The target is the C-terminal domain-containing protein of an AMP-binding enzyme from Paenibacillaceae: MMVIDSAVIGLSLPCEGERLVACVVLRDGGSLDLAQLQAFCEPSLARYKWPTQLFILDSLPRTVVDKVDKKQLRKQLFNLIPKS
The binder is a nanobody, whose starting sequence is: QVQLQESGGGLVQPGGSLRLSCSASGSGFRPDTMGWYRQALGKQRELVANINSGGSIKYIDSVKGRFTISRDNAKNMVYLQMNSLKPEDTAVYFCNALLRSREYPGIYAPYWGQGTQVTVSS

Co-folded model of the target and the binder:
Amino acid sequence: MMVIDSAVIGLSLPCEGERLVACVVLRDGGSLDLAQLQAFCEPSLARYKWPTQLFILDSLPRTVVDKVDKKQLRKQLFNLIPKS
Amino acid sequence: QVQLQESGGGLVQPGGSLRLSCSASGSGFRPDTMGWYRQALGKQRELVANINSGGSIKYIDSVKGRFTISRDNAKNMVYLQMNSLKPEDTAVYFCNALLRSREYPGIYAPYWGQGTQVTVSS
Repeated sequence: MMVIDSAVIGLSLPCEGERLVACVVLRDGGSLDLAQLQAFCEPSLARYKWPTQLFILDSLPRTVVDKVDKKQLRKQLFNLIPKS
Repeated sequence: QVQLQESGGGLVQPGGSLRLSCSASGSGFRPDTMGWYRQALGKQRELVANINSGGSIKYIDSVKGRFTISRDNAKNMVYLQMNSLKPEDTAVYFCNALLRSREYPGIYAPYWGQGTQVTVSS
């Protein structure tokens, strides 16, 4: 398994509504593209639940209670998303 | 809406040459690294070559001396000159671009093209 940690978050974007994005941490030397990720989703999730963008991170931010810090994650991703 | 589009694939004889091109479209898209991967039938996608915005280049050993990657940052183009082609170079070649965060250097967004077929056979 090349994915060692993951999170899915929604981003509210102008003129687009909410974009679902996947954030993954990969095992050393791993690679993943969006099509591969969506193929993993296909048997288990309705299509509207599929992430439409993929980010690779060294680690996911965590709160003091060791849960994914989605607020910090959204902040980290905000400046990385190309504007249309 | 970032889109990557490959071109330049085709059928060639062993020893022949092809030049692949990839254009990246999208307002404000400035990738840090662009490159080429390939996937032969029944195999996993593998790196062929990449080039960062500063011009640093990496090739896999099997293509060194035969393939040359270059990029035009102003046009968001990356090229792969493929010389001395061999049957084992037959694959779908994918353009790749990485948008990397300056503020959070462990974070990047990979972008991929649809691929272009290169077939080397007599």

Residues are numbered sequentially along each chain as shown. Every structure and every outcome here is computed rather than measured, so real binding could turn out differently.

The site on the target combines a helix carrying Gln72, Lys75, Gln76, Leu77, Asn79 and Leu80 with a strand running through Leu54, Phe55, Ile56 and Leu57 to Asp58. It is mostly greasy, with polar and charged groups at its rim. The binder meets it chiefly with its third loop, CDR3. There, Leu99 and Ser101 rest on target Leu80, Tyr104 lies on Gln76, and Ile107 sits among Leu57, Gln76 and Leu80. Gly106 and Tyr108 form backbone-to-backbone hydrogen bonds with Asp58 and Ile56, Ala109 touches Phe55, and Pro110 covers Leu54 and Ile56. From the framework, Arg45 forms a salt bridge with Asp33, which Trp112 also touches. This design is the first reference.

What happens if two neighbors in CDR3 change at once, Tyr104Ile + Gly106Asp? Tyr104 lies on Gln76, while Gly106 bonds through its backbone to Asp58. The pair is predicted to diminish binding, and the reference stays. Neither new residue is placed reliably by the model. One likely reason is size: any side chain at 106 needs room that glycine does not.

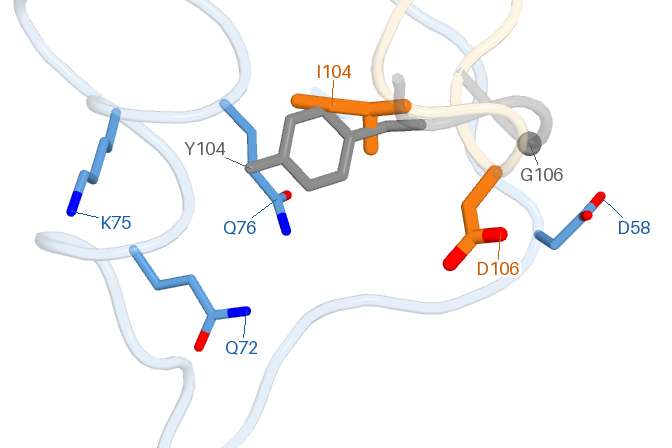
Tyr104Ile + Gly106Asp, with the old side chains in gray, the new ones in orange, and target residues Asp58, Gln72, Lys75 and Gln76 in blue. In every panel, a dashed line is a polar contact in that particular model; the discussion ignores those that don't recur across predictions.

Could a stiffer residue serve better against Phe55? The next step tests Ala109Pro, replacing a small alanine that touches that ring. Predicted affinity is lower, so the reference is kept. The model offers no trustworthy position for Pro109. Proline is bulkier than alanine and restricts the backbone, which may not suit this tight spot.

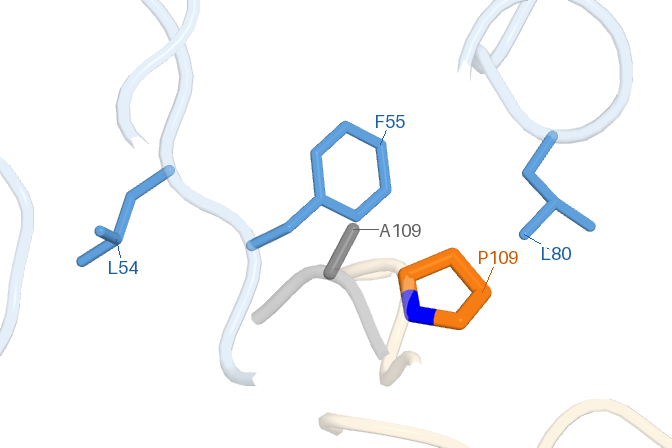
Ala109Pro, shown with target residues Leu54, Phe55 and Leu80.

Would more grease help a greasy site? Arg100Ile + Pro110Ile tries it twice. Arg100 only grazes Leu80, whereas Pro110 covers Leu54 and Ile56. The double mutant ranks lower, and the reference is unchanged. Both isoleucines lack a dependable placement. Trading a charged side chain for a greasy one at the edge may be costly, though the pair cannot show which mutation matters.

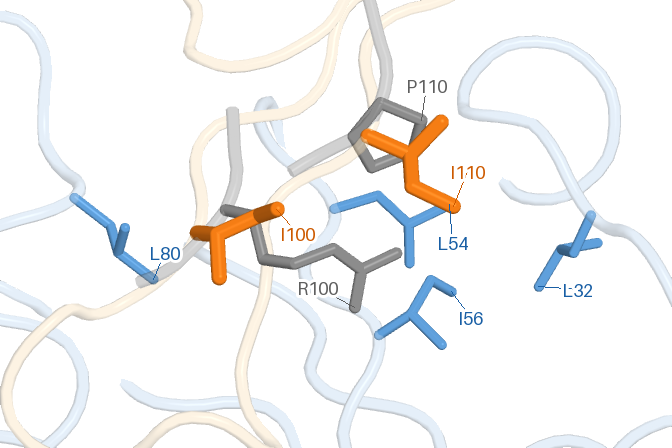
Arg100Ile + Pro110Ile, shown with target residues Leu32, Leu54, Ile56 and Leu80.

What if isoleucine goes into the two smallest positions instead, Gly106Ile + Ala109Ile? The first bonds through its backbone to Asp58, and the second touches Phe55. The model finds this version less likely to bind, and it is set aside. Neither isoleucine settles into a position the model trusts. Bulk is the probable problem, at one position or both.

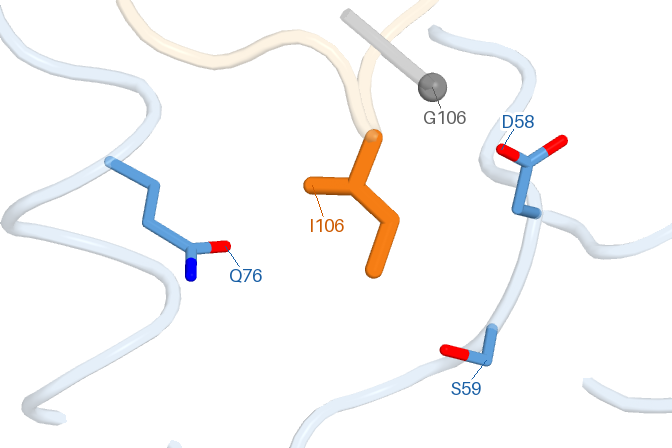
The Gly106Ile part of the double mutation, shown with target residues Asp58, Ser59 and Gln76.

Can the loop tolerate a charge at its center? Ser27Arg + Tyr108Asp pairs a change in CDR1, where Ser27 has no lasting contact with the target, with one at Tyr108, which lies on Ile56 and bonds to it backbone to backbone. Binding is predicted to diminish, and the reference holds. The new residues have no reliable placement. A charged side chain beside greasy Ile56 is a plausible culprit, but Ser27Arg is not ruled out.

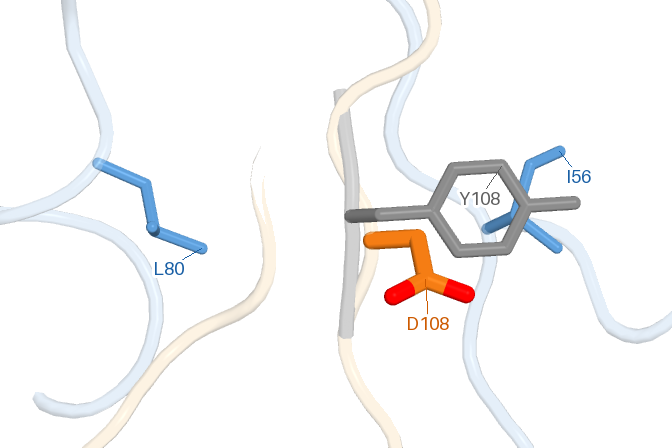
The Tyr108Asp part of the double mutation, shown with target residues Ile56 and Leu80.

Is a different ring enough at that same position? Tyr108His keeps an aromatic side chain over Ile56 and leaves the rest alone. It ranks lower than the reference, which therefore remains. His108 is not confidently positioned. Histidine's ring is smaller and more polar than tyrosine's, so it probably covers Ile56 less well.

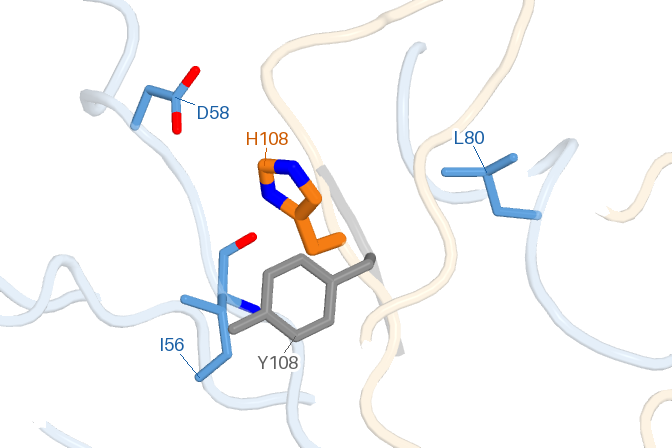
Tyr108His, shown with target residues Ile56, Asp58 and Leu80.

How much do the residues at the rim matter? Arg100Glu + Tyr104Thr reverses the charge of a side chain that grazes Leu80 and shrinks the one lying on Gln76. Predicted affinity is essentially level, so the mutations are not carried forward. The whole binding arrangement shifts: Glu100 makes no lasting contact, and Thr104 only skims Gln76 and Leu80. Tyr108 gains contact with Asp58, including a hydrogen bond, while Pro110 loses Ile56. These gains and losses may offset each other.

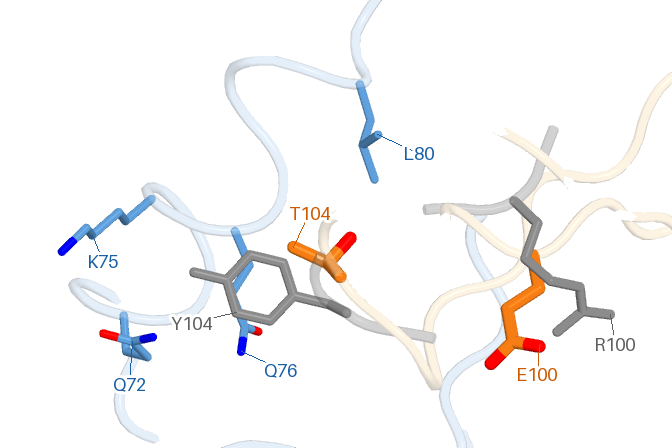
Arg100Glu + Tyr104Thr, shown with target residues Gln72, Lys75, Gln76 and Leu80.

If proline is one extreme at position 109, what about the other? Ala109Gly removes the methyl group that touches Phe55. The model makes this variant less likely to bind, and the reference stands. Gly109 has no dependable placement. Glycine gives up a small greasy contact and adds flexibility, either of which could hurt.

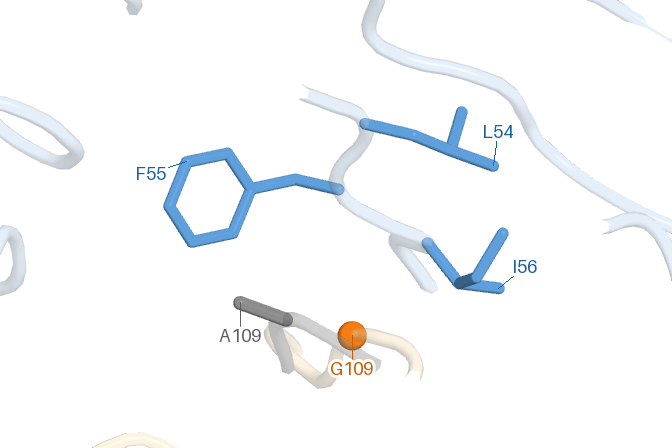
Ala109Gly, shown with target residues Leu54, Phe55 and Ile56.

Does the shape of a greasy side chain matter at the edge of the site? Leu99Ile tests a near twin of the leucine that rests on Leu80. The two designs rank about equally, so the reference stays as it is. Ile99 loses its steady hold on Leu80, while binder Tyr37 picks up Ser31. The lost contact may have contributed little.

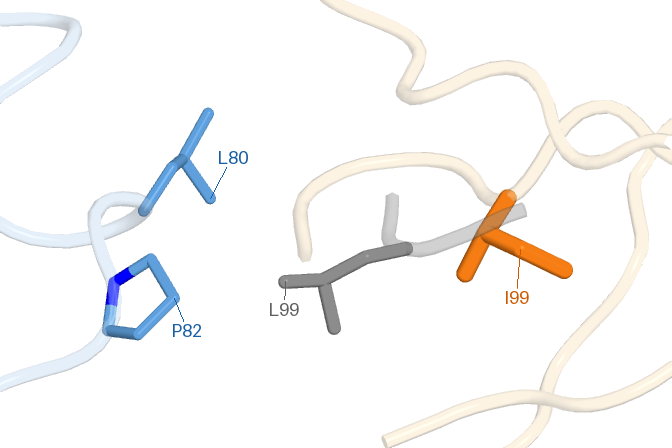
Leu99Ile, shown with target residues Leu80 and Pro82.

Would an aromatic ring at position 100 make more of Leu80? Arg100Phe replaces the arginine that merely grazes it. Predicted affinity is lower, and the mutation is dropped. The model cannot place Phe100 with confidence. As with isoleucine here, a charged side chain gives way to a greasy one, which may be poorly suited to the rim.

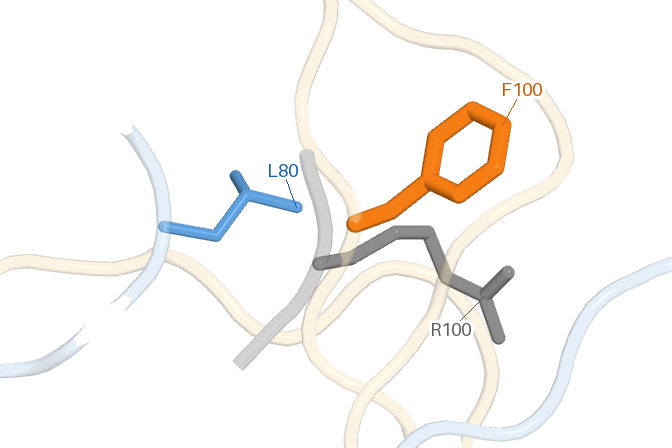
Arg100Phe, shown with target residue Leu80.

What does trimming a single carbon do in the middle of the interface? Ile107Val shortens a side chain that touches Leu57, Gln76 and Leu80. The mutation is predicted to boost binding, and it joins the reference. Val107 keeps all three contacts. Around it, Tyr104 gains Lys75, Tyr37 and Trp112 both reach Ser31, and Pro110 gives up Leu54 but keeps Ile56. The slimmer side chain may simply fit more comfortably.

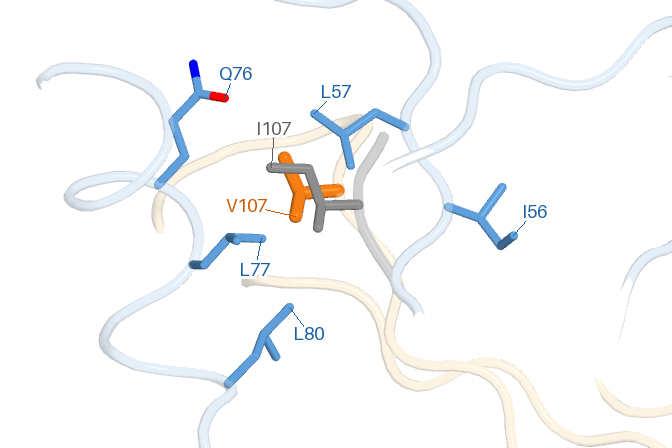
Ile107Val, shown with target residues Ile56, Leu57, Gln76, Leu77 and Leu80.

Ser101 rests on greasy Leu80, so would leucine suit it better? Ser101Leu puts that to the test. This version ranks far lower, and the reference with Val107 remains. Leu101 has no reliable position. Matching grease with grease is apparently not enough here, probably because leucine is much larger than serine.

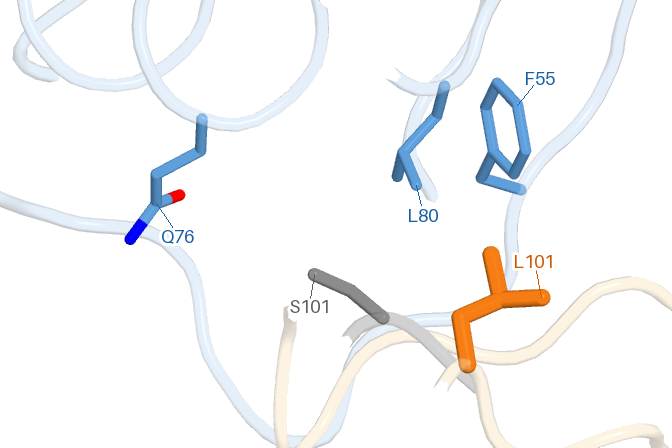
Ser101Leu, shown with target residues Phe55, Gln76 and Leu80.

Might a gentler change at 101 work alongside a positive charge facing Asp58? Ser101Thr + Gly106Arg alters the serine on Leu80 and the glycine whose backbone bonds to Asp58. The combination is predicted to diminish binding, and the reference is retained. Neither residue is convincingly placed. Opposite charges attract, yet that does not rescue the pair; added bulk is again the likely difficulty.

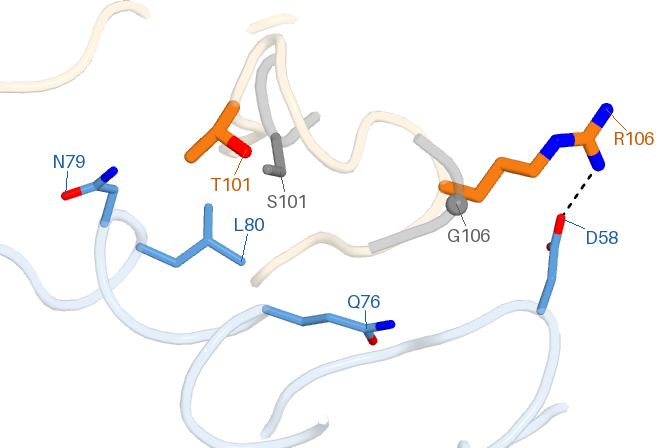
Ser101Thr + Gly106Arg, shown with target residues Asp58, Gln76, Asn79 and Leu80.

What follows from adding two negative charges, Lys58Asp + Tyr104Asp? Lys58, in CDR2, forms a salt bridge with target Asp28, while Tyr104 now touches Lys75 and Gln76. By the model, the double mutant is less likely to bind, so neither mutation is kept. Both aspartates lack a trusted placement. At position 58 the new charge matches that of Asp28, so attraction probably becomes repulsion; the share due to position 104 is unknown.

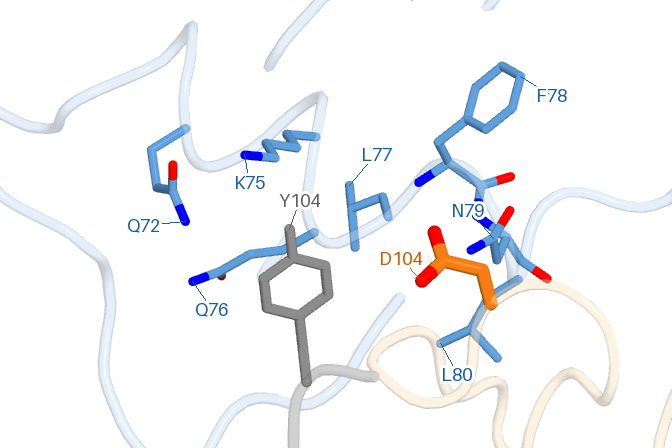
The Tyr104Asp part of the double mutation, with the variant laid onto the earlier design's pose, near target residues Gln72, Lys75, Gln76, Leu77, Phe78, Asn79 and Leu80.

Can a larger ring at 108 pay for a lost contact at 110? Tyr108Trp + Pro110Asn changes two residues that both lie on Ile56, the first also bonding to it through its backbone. Predicted affinity is much higher, and both mutations enter the reference. Trp108 keeps the contact and the backbone bond, while Asn110 makes no lasting contact. The binder also shifts: Gln1 reaches Lys83, and Val2 meets Leu80 and bonds backbone to backbone with Ile81. In exchange, Arg45 loses Asp33, Glu103 loses its hydrogen bond to Asn79, and Tyr37 leaves Ser31. Tryptophan's broad greasy ring may suit Ile56, but the pair does not separate its effect from asparagine's.

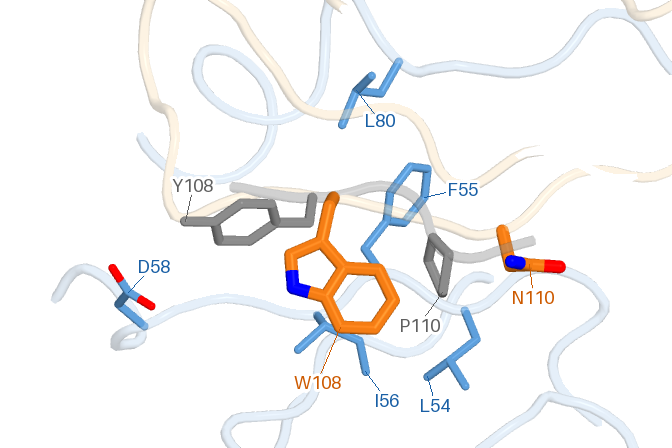
Tyr108Trp + Pro110Asn, shown with target residues Leu54, Phe55, Ile56, Asp58 and Leu80.

Can a residue matter without touching the target? Leu98Ile swaps one greasy side chain for another of equal size at a CDR3 position with no lasting target contact. The new version ranks higher, and Ile98 is carried forward. It makes no lasting contact either, so the contacts do not explain the gain.

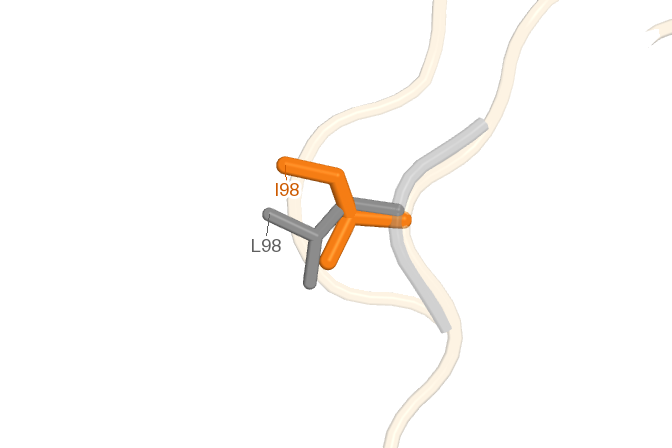
Leu98Ile, where no target residue is close enough to be drawn.

What if two contacts near Leu80 turn more polar or change size, as in Phe29Ser + Ser101Asn? Phe29, in CDR1, lightly brushes Asn79 and Leu80; Ser101 rests on Leu80. The pair is predicted to diminish binding severely, and the reference is left intact. Neither replacement is placed with confidence. Asparagine is larger than serine, which may again be a poor fit, though losing the phenylalanine ring could contribute.

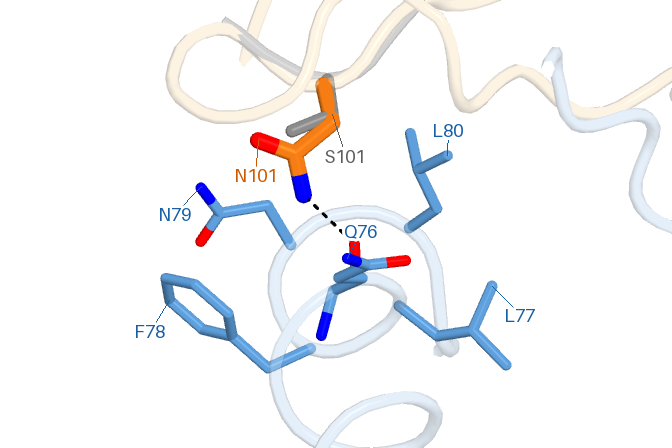
The Ser101Asn part of the double mutation, shown with target residues Gln76, Leu77, Phe78, Asn79 and Leu80.

The best design overall is therefore the reference carrying Leu98Ile, Ile107Val, Tyr108Trp and Pro110Asn, and it ranks far higher than the start: QVQLQESGGGLVQPGGSLRLSCSASGSGFRPDTMGWYRQALGKQRELVANINSGGSIKYIDSVKGRFTISRDNAKNMVYLQMNSLKPEDTAVYFCNAILRSREYPGVWANYWGQGTQVTVSS

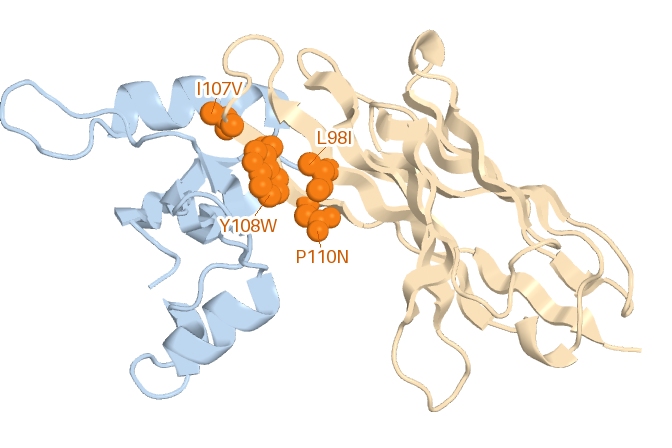
The whole final complex, with the target in pale blue, the binder in pale orange, and the side chains that differ from the start as orange spheres.

What, then, does this target want from a binder? The predictions favor a close-fitting CDR3 along the strand from Leu54 to Asp58, reaching across to Leu80 on the helix. At 108, they favor a broad aromatic side chain over Ile56: histidine alone ranks lower, aspartate does so in a pair, and tryptophan appears in the strongest gain, though together with Asn110. At 107, a compact greasy residue works, with valine ahead of isoleucine.

Small residues matter where space seems short. Alanine at 109 outranks both glycine and proline beside Phe55. Glycine at 106 keeps its backbone bond to Asp58, and every larger replacement ranks lower, though always alongside another mutation. Serine at 101 is best left alone: leucine by itself is much worse, and threonine and asparagine fail in pairs.

The rim is more forgiving. Position 104 accepts threonine in a pair without clear loss, but isoleucine and aspartate appear only in weaker pairs. At 100, avoid greasy side chains; arginine serves, and glutamate is tolerated in a pair. Lysine at 58 suits Asp28, so a negative charge there is a poor bet. Position 110 need not touch the target, since asparagine sits in the best design without doing so.

In that design, the binder's first residues also help to hold the far edge: Gln1 and Gln3 lie on Lys83, while Val2 touches Leu80 and bonds through its backbone to Ile81 and Lys83. Nearby, the side chain of Tyr111 bonds to the backbone of Leu80 and rests on Pro82. The predictions thus favor a snug fit at the center, with bulk only where the surface has room for it.